Engineer: The target is an anti-sigma factor antagonist from Actinokineospora, and the binder is a nanobody.

Target sequence: MPGAGIDVSSEETSSHLIARFAGELDLATAPVARAALDDAVRAVGGRHLVVDLTGLTFLGSPGLGLLVNAWGRCAGGGAPFTVVAPPGGAPHRVLEVTGLIGSITVVEGVWEVVGSEAIDPPGQ

Starting nanobody: QVQLQESGGGLVQAGGSLRLSCAASGSISSLDIMTWYRQAPGKQREWVATMLSNGKTPYASSVEGRFTLSRDNAKNTVYLQMNSLKPEDTAVYYCNLHQLDDEYWGQGTQVTVSS

Here is the predicted structure of the unmutated complex.
């Protein structure tokens, strides 16, 4: 899409809530991402919150703070918290250089959390 | 509306200690997420430590064992005790508070560790 922006979507199962982000997560788009993450944390109810950053081309400091916040709130609610950030993508690099990758669980794809049988393609 | 004020920074010799404070102008609850970040000149902002809402305090590997995060609820203040300081710890340290609907940043406090 032309210009900076962020697309958010979610998917729920009995055991997971998957929040997906695509585009750029920076100062301008952080309010949209924050609202989506706040909603996900409120809805997860002890399930596994999965934040899928596969579609992000940029993750700035405001976005990093939103991830830390969601992580911290999930800990209080007993919800496992995982970030999907494929190696070679911008979010994965940011998580490495900022020091979070060793503390937050980061996986390469949603299949590592939900298994191969649980994934339906977009549009199903 | 909350305002955050960092203090306790300064110049210290390598091996020394400092205690940073982050005082909030309003009440901080156990559901609020308090985080310290730091940023050295020309470098990307680095995560240092977070107080999770379950009370656990994970630390970046570069500071684990040397830094300790604690909280004084009566004073609405979070502390970062920094021991065995190294020149690599030189940075502006920022505190961050995430409440359910809002995020707040302090203005930062400079820590300089000379060799």

The structures and the binding outcomes discussed here are all computed; none has been measured in a laboratory.

Engineer: The first mutant pairs two substitutions, I33T in CDR1 and L52D in CDR2. How does it compare with the baseline, which is the starting nanobody?

Analyst: Together they are predicted to destabilize the complex. Numbering is sequential along each chain. In the baseline, the binder's Ile33 lies against the target's Asn69, Gly72 and Arg73, while Leu52 covers the target's Trp71, Gly72 and Ala75. Thr33 touches only Asn69, though it also hydrogen-bonds to it, and Asp52 keeps only Gly72. The pose shifts as well. A likely reason is that polar and charged side chains replace greasy ones on a partly nonpolar surface, but the pair cannot be separated. The baseline stays as it was.

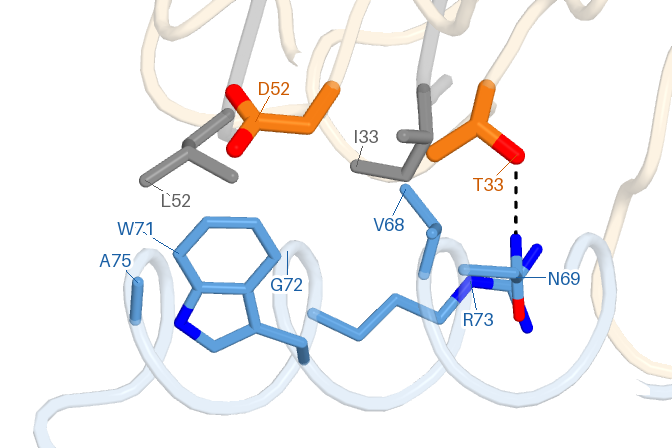
Close-up of I33T and L52D, with the old side chains gray, the new ones orange, and the target's Val68, Asn69, Trp71, Gly72, Arg73 and Ala75 blue. Only one of the repeated predictions is pictured each time, with dashes for its possible hydrogen bonds; only those that persist from model to model count as bonds in the text.

Engineer: What about S53Q, also in CDR2?

Analyst: This substitution is predicted to stabilize the complex strongly. Ser53 bonds to the target's Gly72 backbone to backbone, and its side chain hydrogen-bonds to the backbone of Gly72 and Gly76. Gln53 keeps the backbone pairing, gives up the side-chain bonds, and lies against Gly72 and Arg73. The longer side chain probably helps by reaching Arg73. S53Q is carried forward into the baseline.

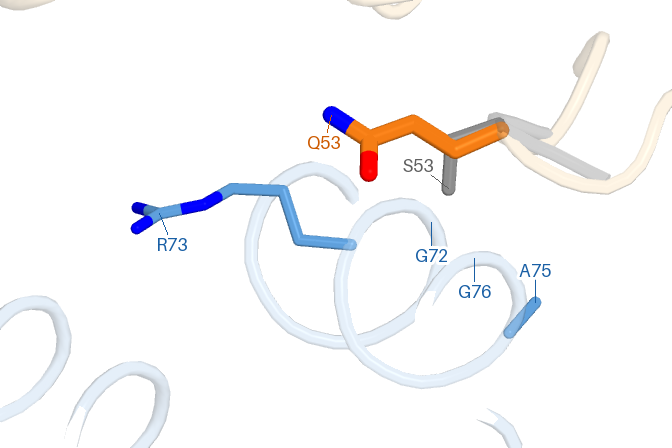
Close-up of S53Q beside the target's Gly72, Arg73, Ala75 and Gly76.

Engineer: On that baseline, the next mutant combines L52V and Y59Q, both in CDR2.

Analyst: The pair is predicted to destabilize the complex strongly. Before the change, Leu52 covers the target's Trp71, Gly72 and Ala75, and the backbone of Tyr59 hydrogen-bonds to the target's Ser103. The modelling finds no dependable placement for the mutant, so there are no new contacts to read. Val52 is shorter than leucine and may fill the site less well, but Y59Q could equally be responsible. The baseline is unchanged.

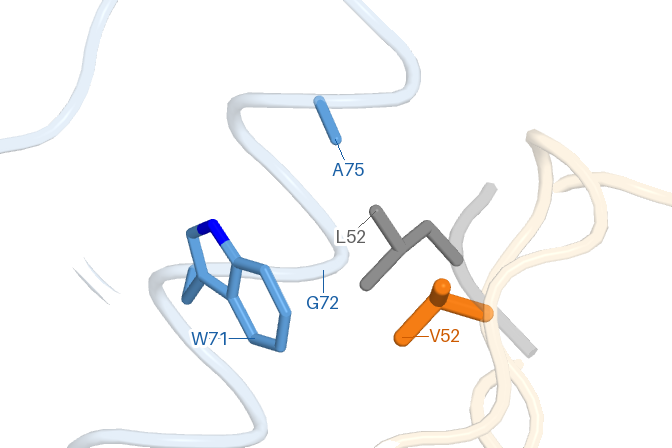
Close-up of L52V beside the target's Trp71, Gly72 and Ala75.

Engineer: Then Y59F in CDR2 together with D101G in CDR3?

Analyst: A strong destabilization is predicted for this mutant. In the baseline, Tyr59 offers its backbone to the target's Ser103, and the binder's Asp101 sits near the target's Asp38, a like charge. Glycine removes that charge, yet the predicted complex no longer settles into a trustworthy arrangement. The contacts do not explain why, nor which substitution matters more. Neither is kept.

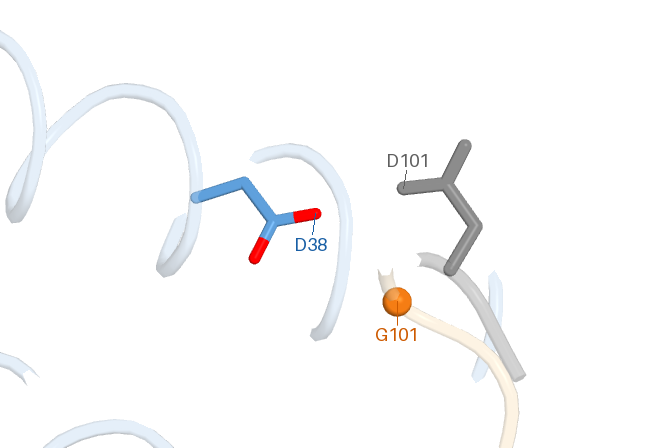
Close-up of D101G, laid onto the earlier design's pose, with the target's Asp38.

Engineer: T50Y comes next, a single substitution in CDR2.

Analyst: On its own, T50Y is predicted to destabilize the complex strongly. Thr50 is a small residue resting against the target's Val68. With tyrosine there, no reliable pose emerges. The natural inference is crowding, since tyrosine is far bulkier than threonine. The baseline keeps Thr50.

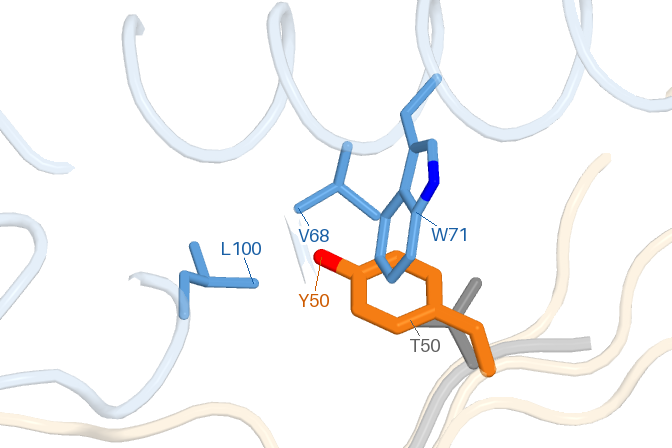
Close-up of T50Y, laid onto the earlier design's pose, with the target's Val68, Trp71 and Leu100.

Engineer: And T50Y again, now joined by E103N in CDR3?

Analyst: This mutant, too, is predicted to destabilize the complex strongly. Thr50 again gives up its place against the target's Val68, and Glu103, which only grazes the target's Gly65, becomes a neutral asparagine. The binding arrangement is once more unresolved. Crowding by Tyr50 remains a plausible cause, because T50Y alone has a similar outcome; the effect of E103N cannot be isolated. The baseline does not move.

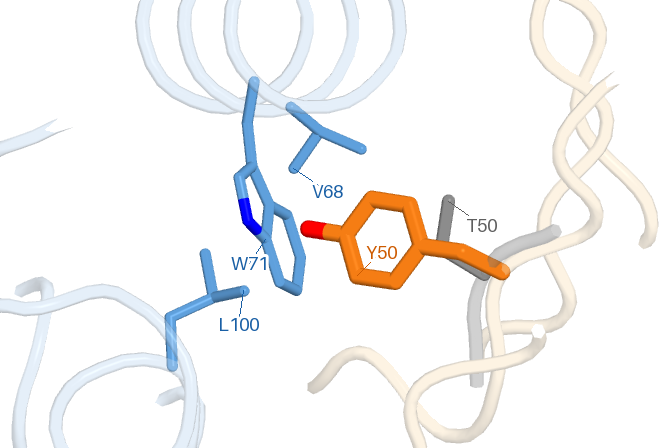
Close-up of T50Y from the T50Y and E103N mutant, laid onto the earlier design's pose, with the target's Val68, Trp71 and Leu100.

Engineer: Returning to position 52 in CDR2, how does L52Y fare?

Analyst: It is predicted to destabilize the complex strongly. Leu52 sits against the target's Trp71, Gly72 and Ala75, and the model cannot place the tyrosine version with any assurance. Tyrosine is larger and more rigid than leucine, so a poor fit in this space is a reasonable inference. Leu52 stays in the baseline.

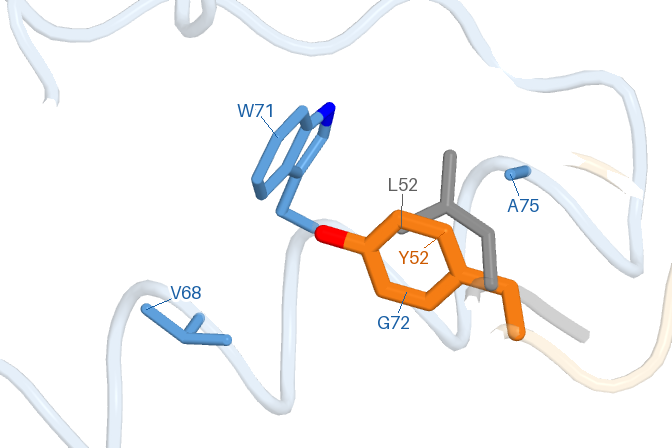
Close-up of L52Y, laid onto the earlier design's pose, with the target's Val68, Trp71, Gly72 and Ala75.

Engineer: And L52M at the same position?

Analyst: L52M is predicted to leave the stability of the complex essentially unchanged. Met52 touches the same three target residues as leucine: Trp71, Gly72 and Ala75. Nearby, the binder's Gln53 loses its side-chain contact with Gly72. Methionine is also nonpolar and similar in size to leucine, which probably explains the close match. With no clear gain, the baseline retains Leu52.

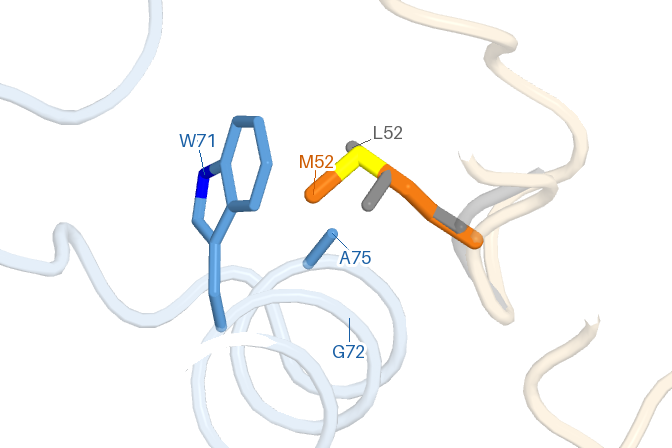
Close-up of L52M beside the target's Trp71, Gly72 and Ala75.

Engineer: Moving to CDR3, what does H98W do?

Analyst: H98W is predicted to stabilize the complex. In the current baseline, His98 lies against the target's Gly65 and Asn69. Trp98 keeps both, adds Leu66, and its side chain hydrogen-bonds to the backbone of Gly65. Elsewhere, Thr50 loses its firm contact with the target's Val68. Tryptophan's larger aromatic surface likely accounts for the broader contact. H98W joins S53Q in the baseline.

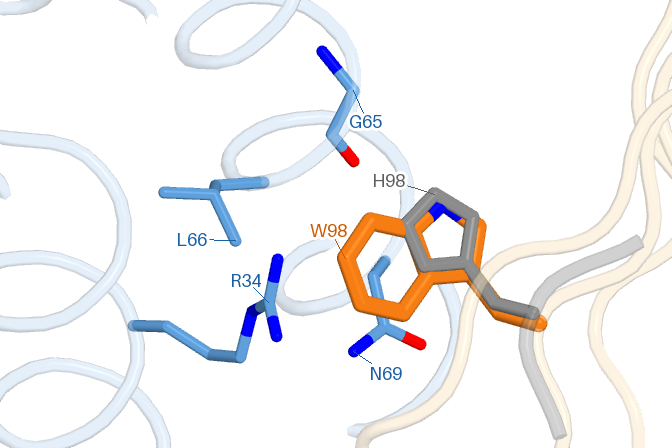
Close-up of H98W beside the target's Arg34, Gly65, Leu66 and Asn69.

Engineer: With Trp98 in place, how does T50V in CDR2 compare?

Analyst: The prediction is that T50V destabilizes the complex. Thr50 only skims the target's Val68 and Trp71, whereas Val50 presses against both. That local gain does not explain the result. At the same time, the binder's Trp98 loses its hydrogen bond to the backbone of the target's Gly65, which may contribute. The baseline keeps threonine.

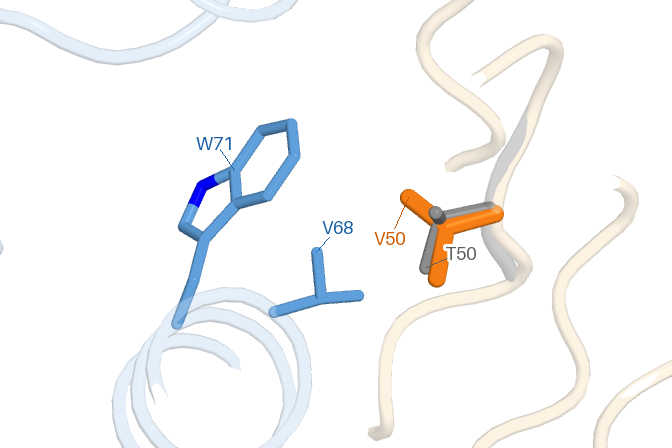
Close-up of T50V beside the target's Val68 and Trp71.

Engineer: Next is Q53T in CDR2.

Analyst: Q53T is predicted to destabilize the complex strongly. Thr53 preserves the backbone pairing with the target's Gly72, and its side chain gains hydrogen bonds to the backbone of Gly72 and Gly76. What it gives up is Gln53's contact with Arg73. Threonine is shorter, so lost reach toward Arg73 is the likeliest reason, and the added hydrogen bonds do not make up for it in the prediction. Gln53 remains.

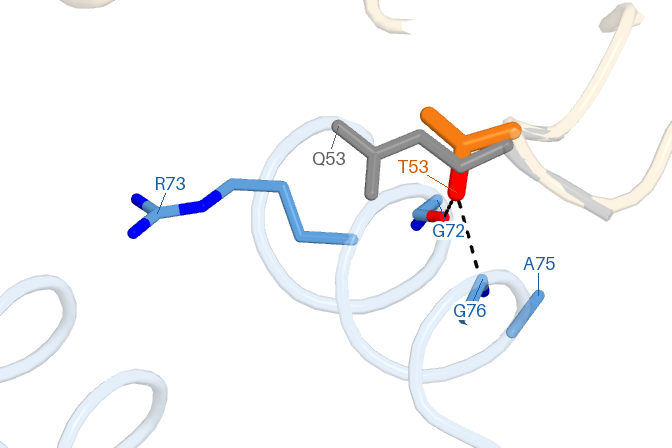
Close-up of Q53T beside the target's Gly72, Arg73, Ala75 and Gly76.

Engineer: The next mutant carries N54D in CDR2 and W98E in CDR3.

Analyst: Together these substitutions are predicted to destabilize the complex. Asp54 still touches the target's Ala75, as Asn54 does. Glu98 forms a salt bridge with the target's Arg34 and a hydrogen bond to Asn69, but it loses tryptophan's contacts with Gly65 and Leu66 and sits close to Asp38. Repulsion between the like charges of Glu98 and Asp38 may offset the salt bridge, though the two substitutions are not tested apart. The baseline holds.

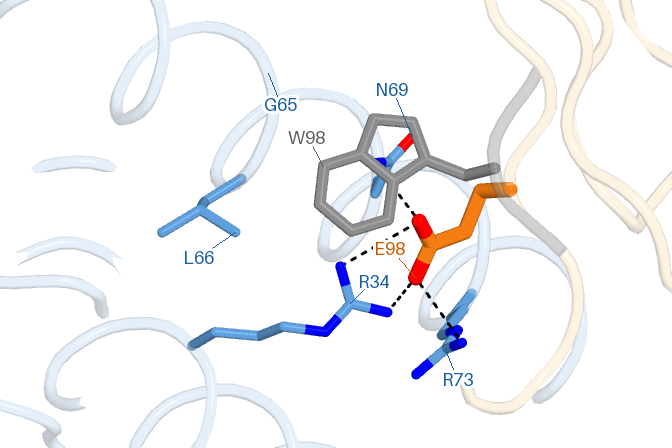
Close-up of W98E beside the target's Arg34, Gly65, Leu66, Asn69 and Arg73.

Engineer: How about L100N with D101N, neighbors in CDR3?

Analyst: The pair is predicted to stabilize the complex. Leu100 has only a marginal contact with the target's Asn69, and Asn100 has no steady contact at all. Asp101 makes a salt bridge with the target's Arg73 but crowds Asp38, a like charge. Asn101 touches Arg34 and Asp38 and hydrogen-bonds to Asn69 and Arg73. Removing the charge clash is a plausible benefit, although the pair shares the credit. The binder's Asp102 also gains a salt bridge with Arg34. Both substitutions enter the baseline, alongside S53Q and H98W.

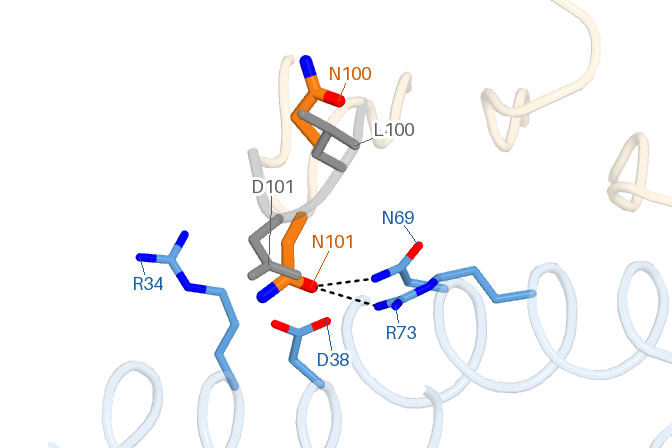
Close-up of D101N and L100N beside the target's Arg34, Asp38, Asn69 and Arg73.

Engineer: What happens with T35I in CDR1 plus N101D, which restores aspartate in CDR3?

Analyst: This combination is predicted to destabilize the complex strongly. Thr35 hardly meets the target's Val68, while Ile35 rests firmly on it. Asp101 still touches Arg34 and Asp38 but loses the hydrogen bonds to Asn69 and Arg73. The salt bridge from the binder's Asp102 to Arg34 disappears too. Renewed repulsion between Asp101 and the target's Asp38 is a likely contributor, but T35I may share the blame. The baseline keeps Thr35 and Asn101.

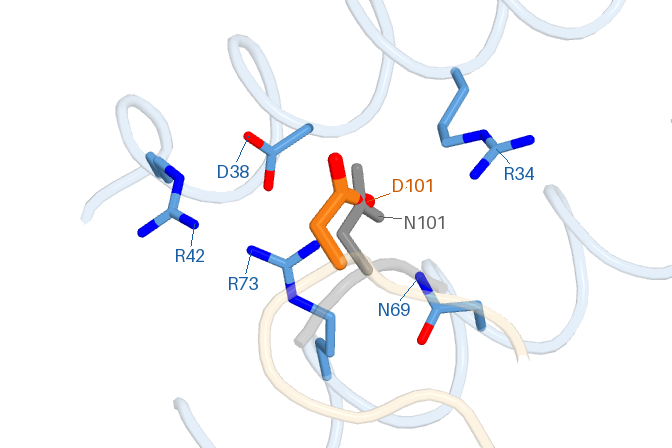
Close-up of N101D beside the target's Arg34, Asp38, Arg42, Asn69 and Arg73.

Engineer: Then L52G and N54Y, both in CDR2?

Analyst: They are predicted to destabilize the complex strongly. Leu52 normally covers the target's Trp71, Gly72 and Ala75, and Asn54 touches Ala75. The mutant yields no pose firm enough to interpret. Glycine has no side chain to replace leucine's nonpolar contact, which probably hurts, but the share due to Tyr54 is unknown. Neither substitution is adopted.

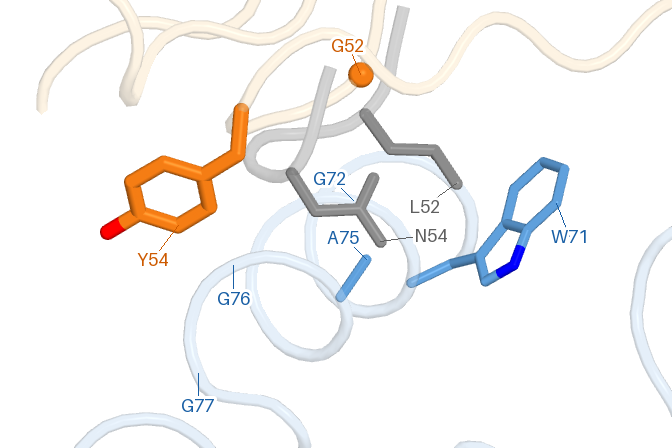
Close-up of L52G and N54Y, laid onto the earlier design's pose, with the target's Trp71, Gly72, Ala75, Gly76 and Gly77.

Engineer: And T50D with Y59G, again in CDR2?

Analyst: A strong destabilization is predicted here as well. Thr50 and Tyr59 have only light contacts in the baseline, with the target's Val68 and Trp71 and with its Ser103, respectively. Asp50 gains a salt bridge with the target's Arg34 and a hydrogen bond to Asn69, while Gly59 lightly meets Leu27. These contacts belong to a different pose, so they do not show what either substitution does in the original one. The baseline is retained.

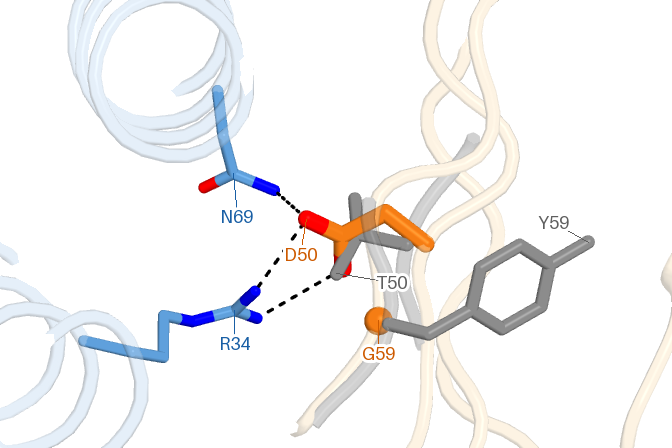
Close-up of T50D and Y59G, with the old binder laid onto the new pose, beside the target's Arg34 and Asn69.

Engineer: The following mutant joins N54T in CDR2 to E103Y in CDR3.

Analyst: It is predicted to destabilize the complex strongly. Asn54 touches the target's Ala75, and Glu103 makes only slight contact with Gly65. Once both change, the predicted pose is too uncertain to read. The old contacts do not explain so large an effect, and the two substitutions cannot be told apart. The baseline is unaffected.

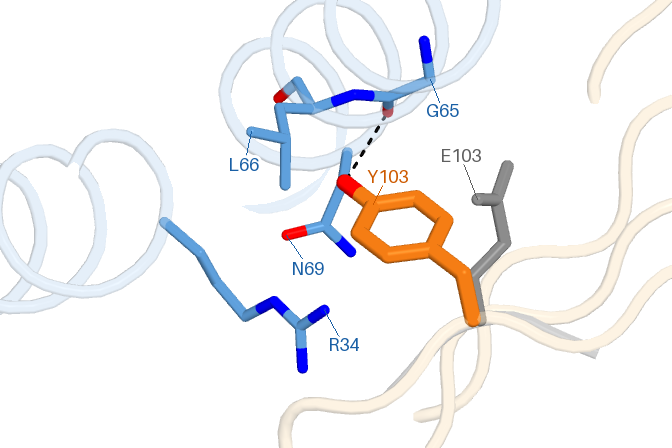
Close-up of E103Y beside the target's Arg34, Gly65, Leu66 and Asn69.

Engineer: What of I33V in CDR1 with N54D in CDR2?

Analyst: The two are predicted to destabilize the complex strongly. Ile33 lies against the target's Gly72 and Arg73, and Asn54 against Ala75. No credible arrangement is recovered for the mutant. Valine is slightly smaller than isoleucine and may fill less space, but that is a modest change, and the effect of N54D is not isolated. Ile33 and Asn54 stay.

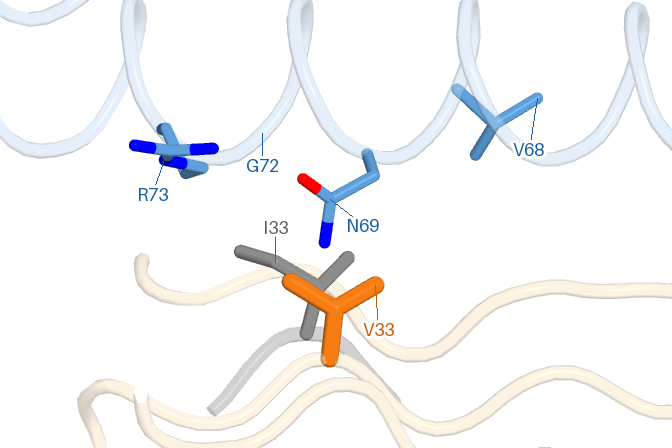
Close-up of I33V beside the target's Val68, Asn69, Gly72 and Arg73.

Engineer: And D102S in CDR3?

Analyst: D102S is predicted to have almost no effect on the stability of the complex. Asp102 forms a salt bridge with the target's Arg34, whereas the uncharged Ser102 barely reaches it. The salt bridge therefore seems to add little to predicted stability in this setting. The baseline keeps Asp102.

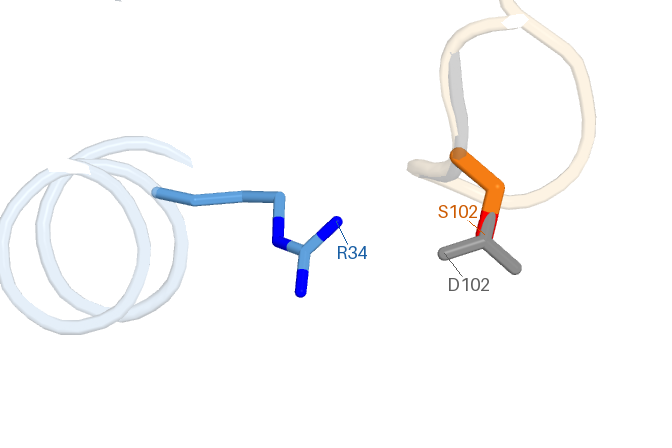
Close-up of D102S beside the target's Arg34.

Engineer: Which design stands as the overall best?

Analyst: It is the baseline carrying S53Q, H98W, L100N and D101N, predicted to be strongly stabilized relative to the starting nanobody.

Final design: QVQLQESGGGLVQAGGSLRLSCAASGSISSLDIMTWYRQAPGKQREWVATMLQNGKTPYASSVEGRFTLSRDNAKNTVYLQMNSLKPEDTAVYYCNLWQNNDEYWGQGTQVTVSS

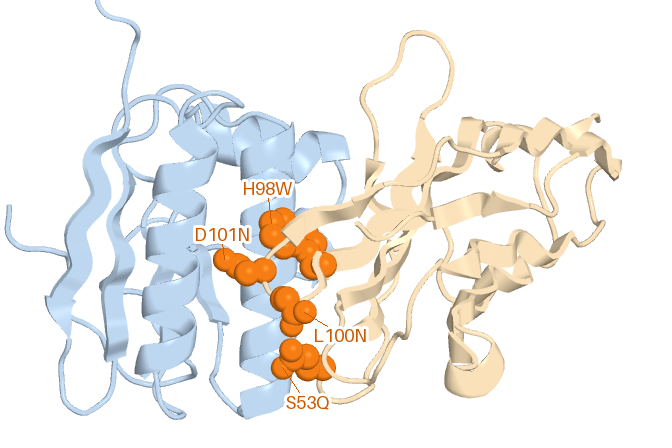
The whole final complex, with the target pale blue, the binder pale orange, and the side chains that differ from the start shown as orange spheres.

Engineer: What does this target want from a binder?

Analyst: The predictions favor a nonpolar, flexible, medium-sized side chain at position 52, against the target's Trp71, Gly72 and Ala75. Leucine and methionine serve about equally; tyrosine is strongly disfavored, and valine, aspartate and glycine do poorly in combinations. At position 53, they favor glutamine, which reaches Arg73, over the shorter serine and threonine.

Position 50 suits small, polar threonine. Tyrosine is strongly disfavored and valine less so, even with better local contact. In CDR3, position 98 favors a broad aromatic side chain: tryptophan improves on histidine, while glutamate does worse alongside N54D. At position 101, neutral, polar asparagine looks preferable to aspartate near the target's Asp38, though every test there includes a second substitution. A charge at position 102 appears optional.

Ile33 and Asn54 are best left alone for now, since every mutant changing them is predicted to be worse, always with another substitution present. The same caution covers Tyr59. Trp47 and Pro58 also touch the target's Trp71, but neither is varied, so their importance is untested. Above all, the predictions advise against counting contacts alone: Thr53 and Val50 both gain some and still lose predicted stability.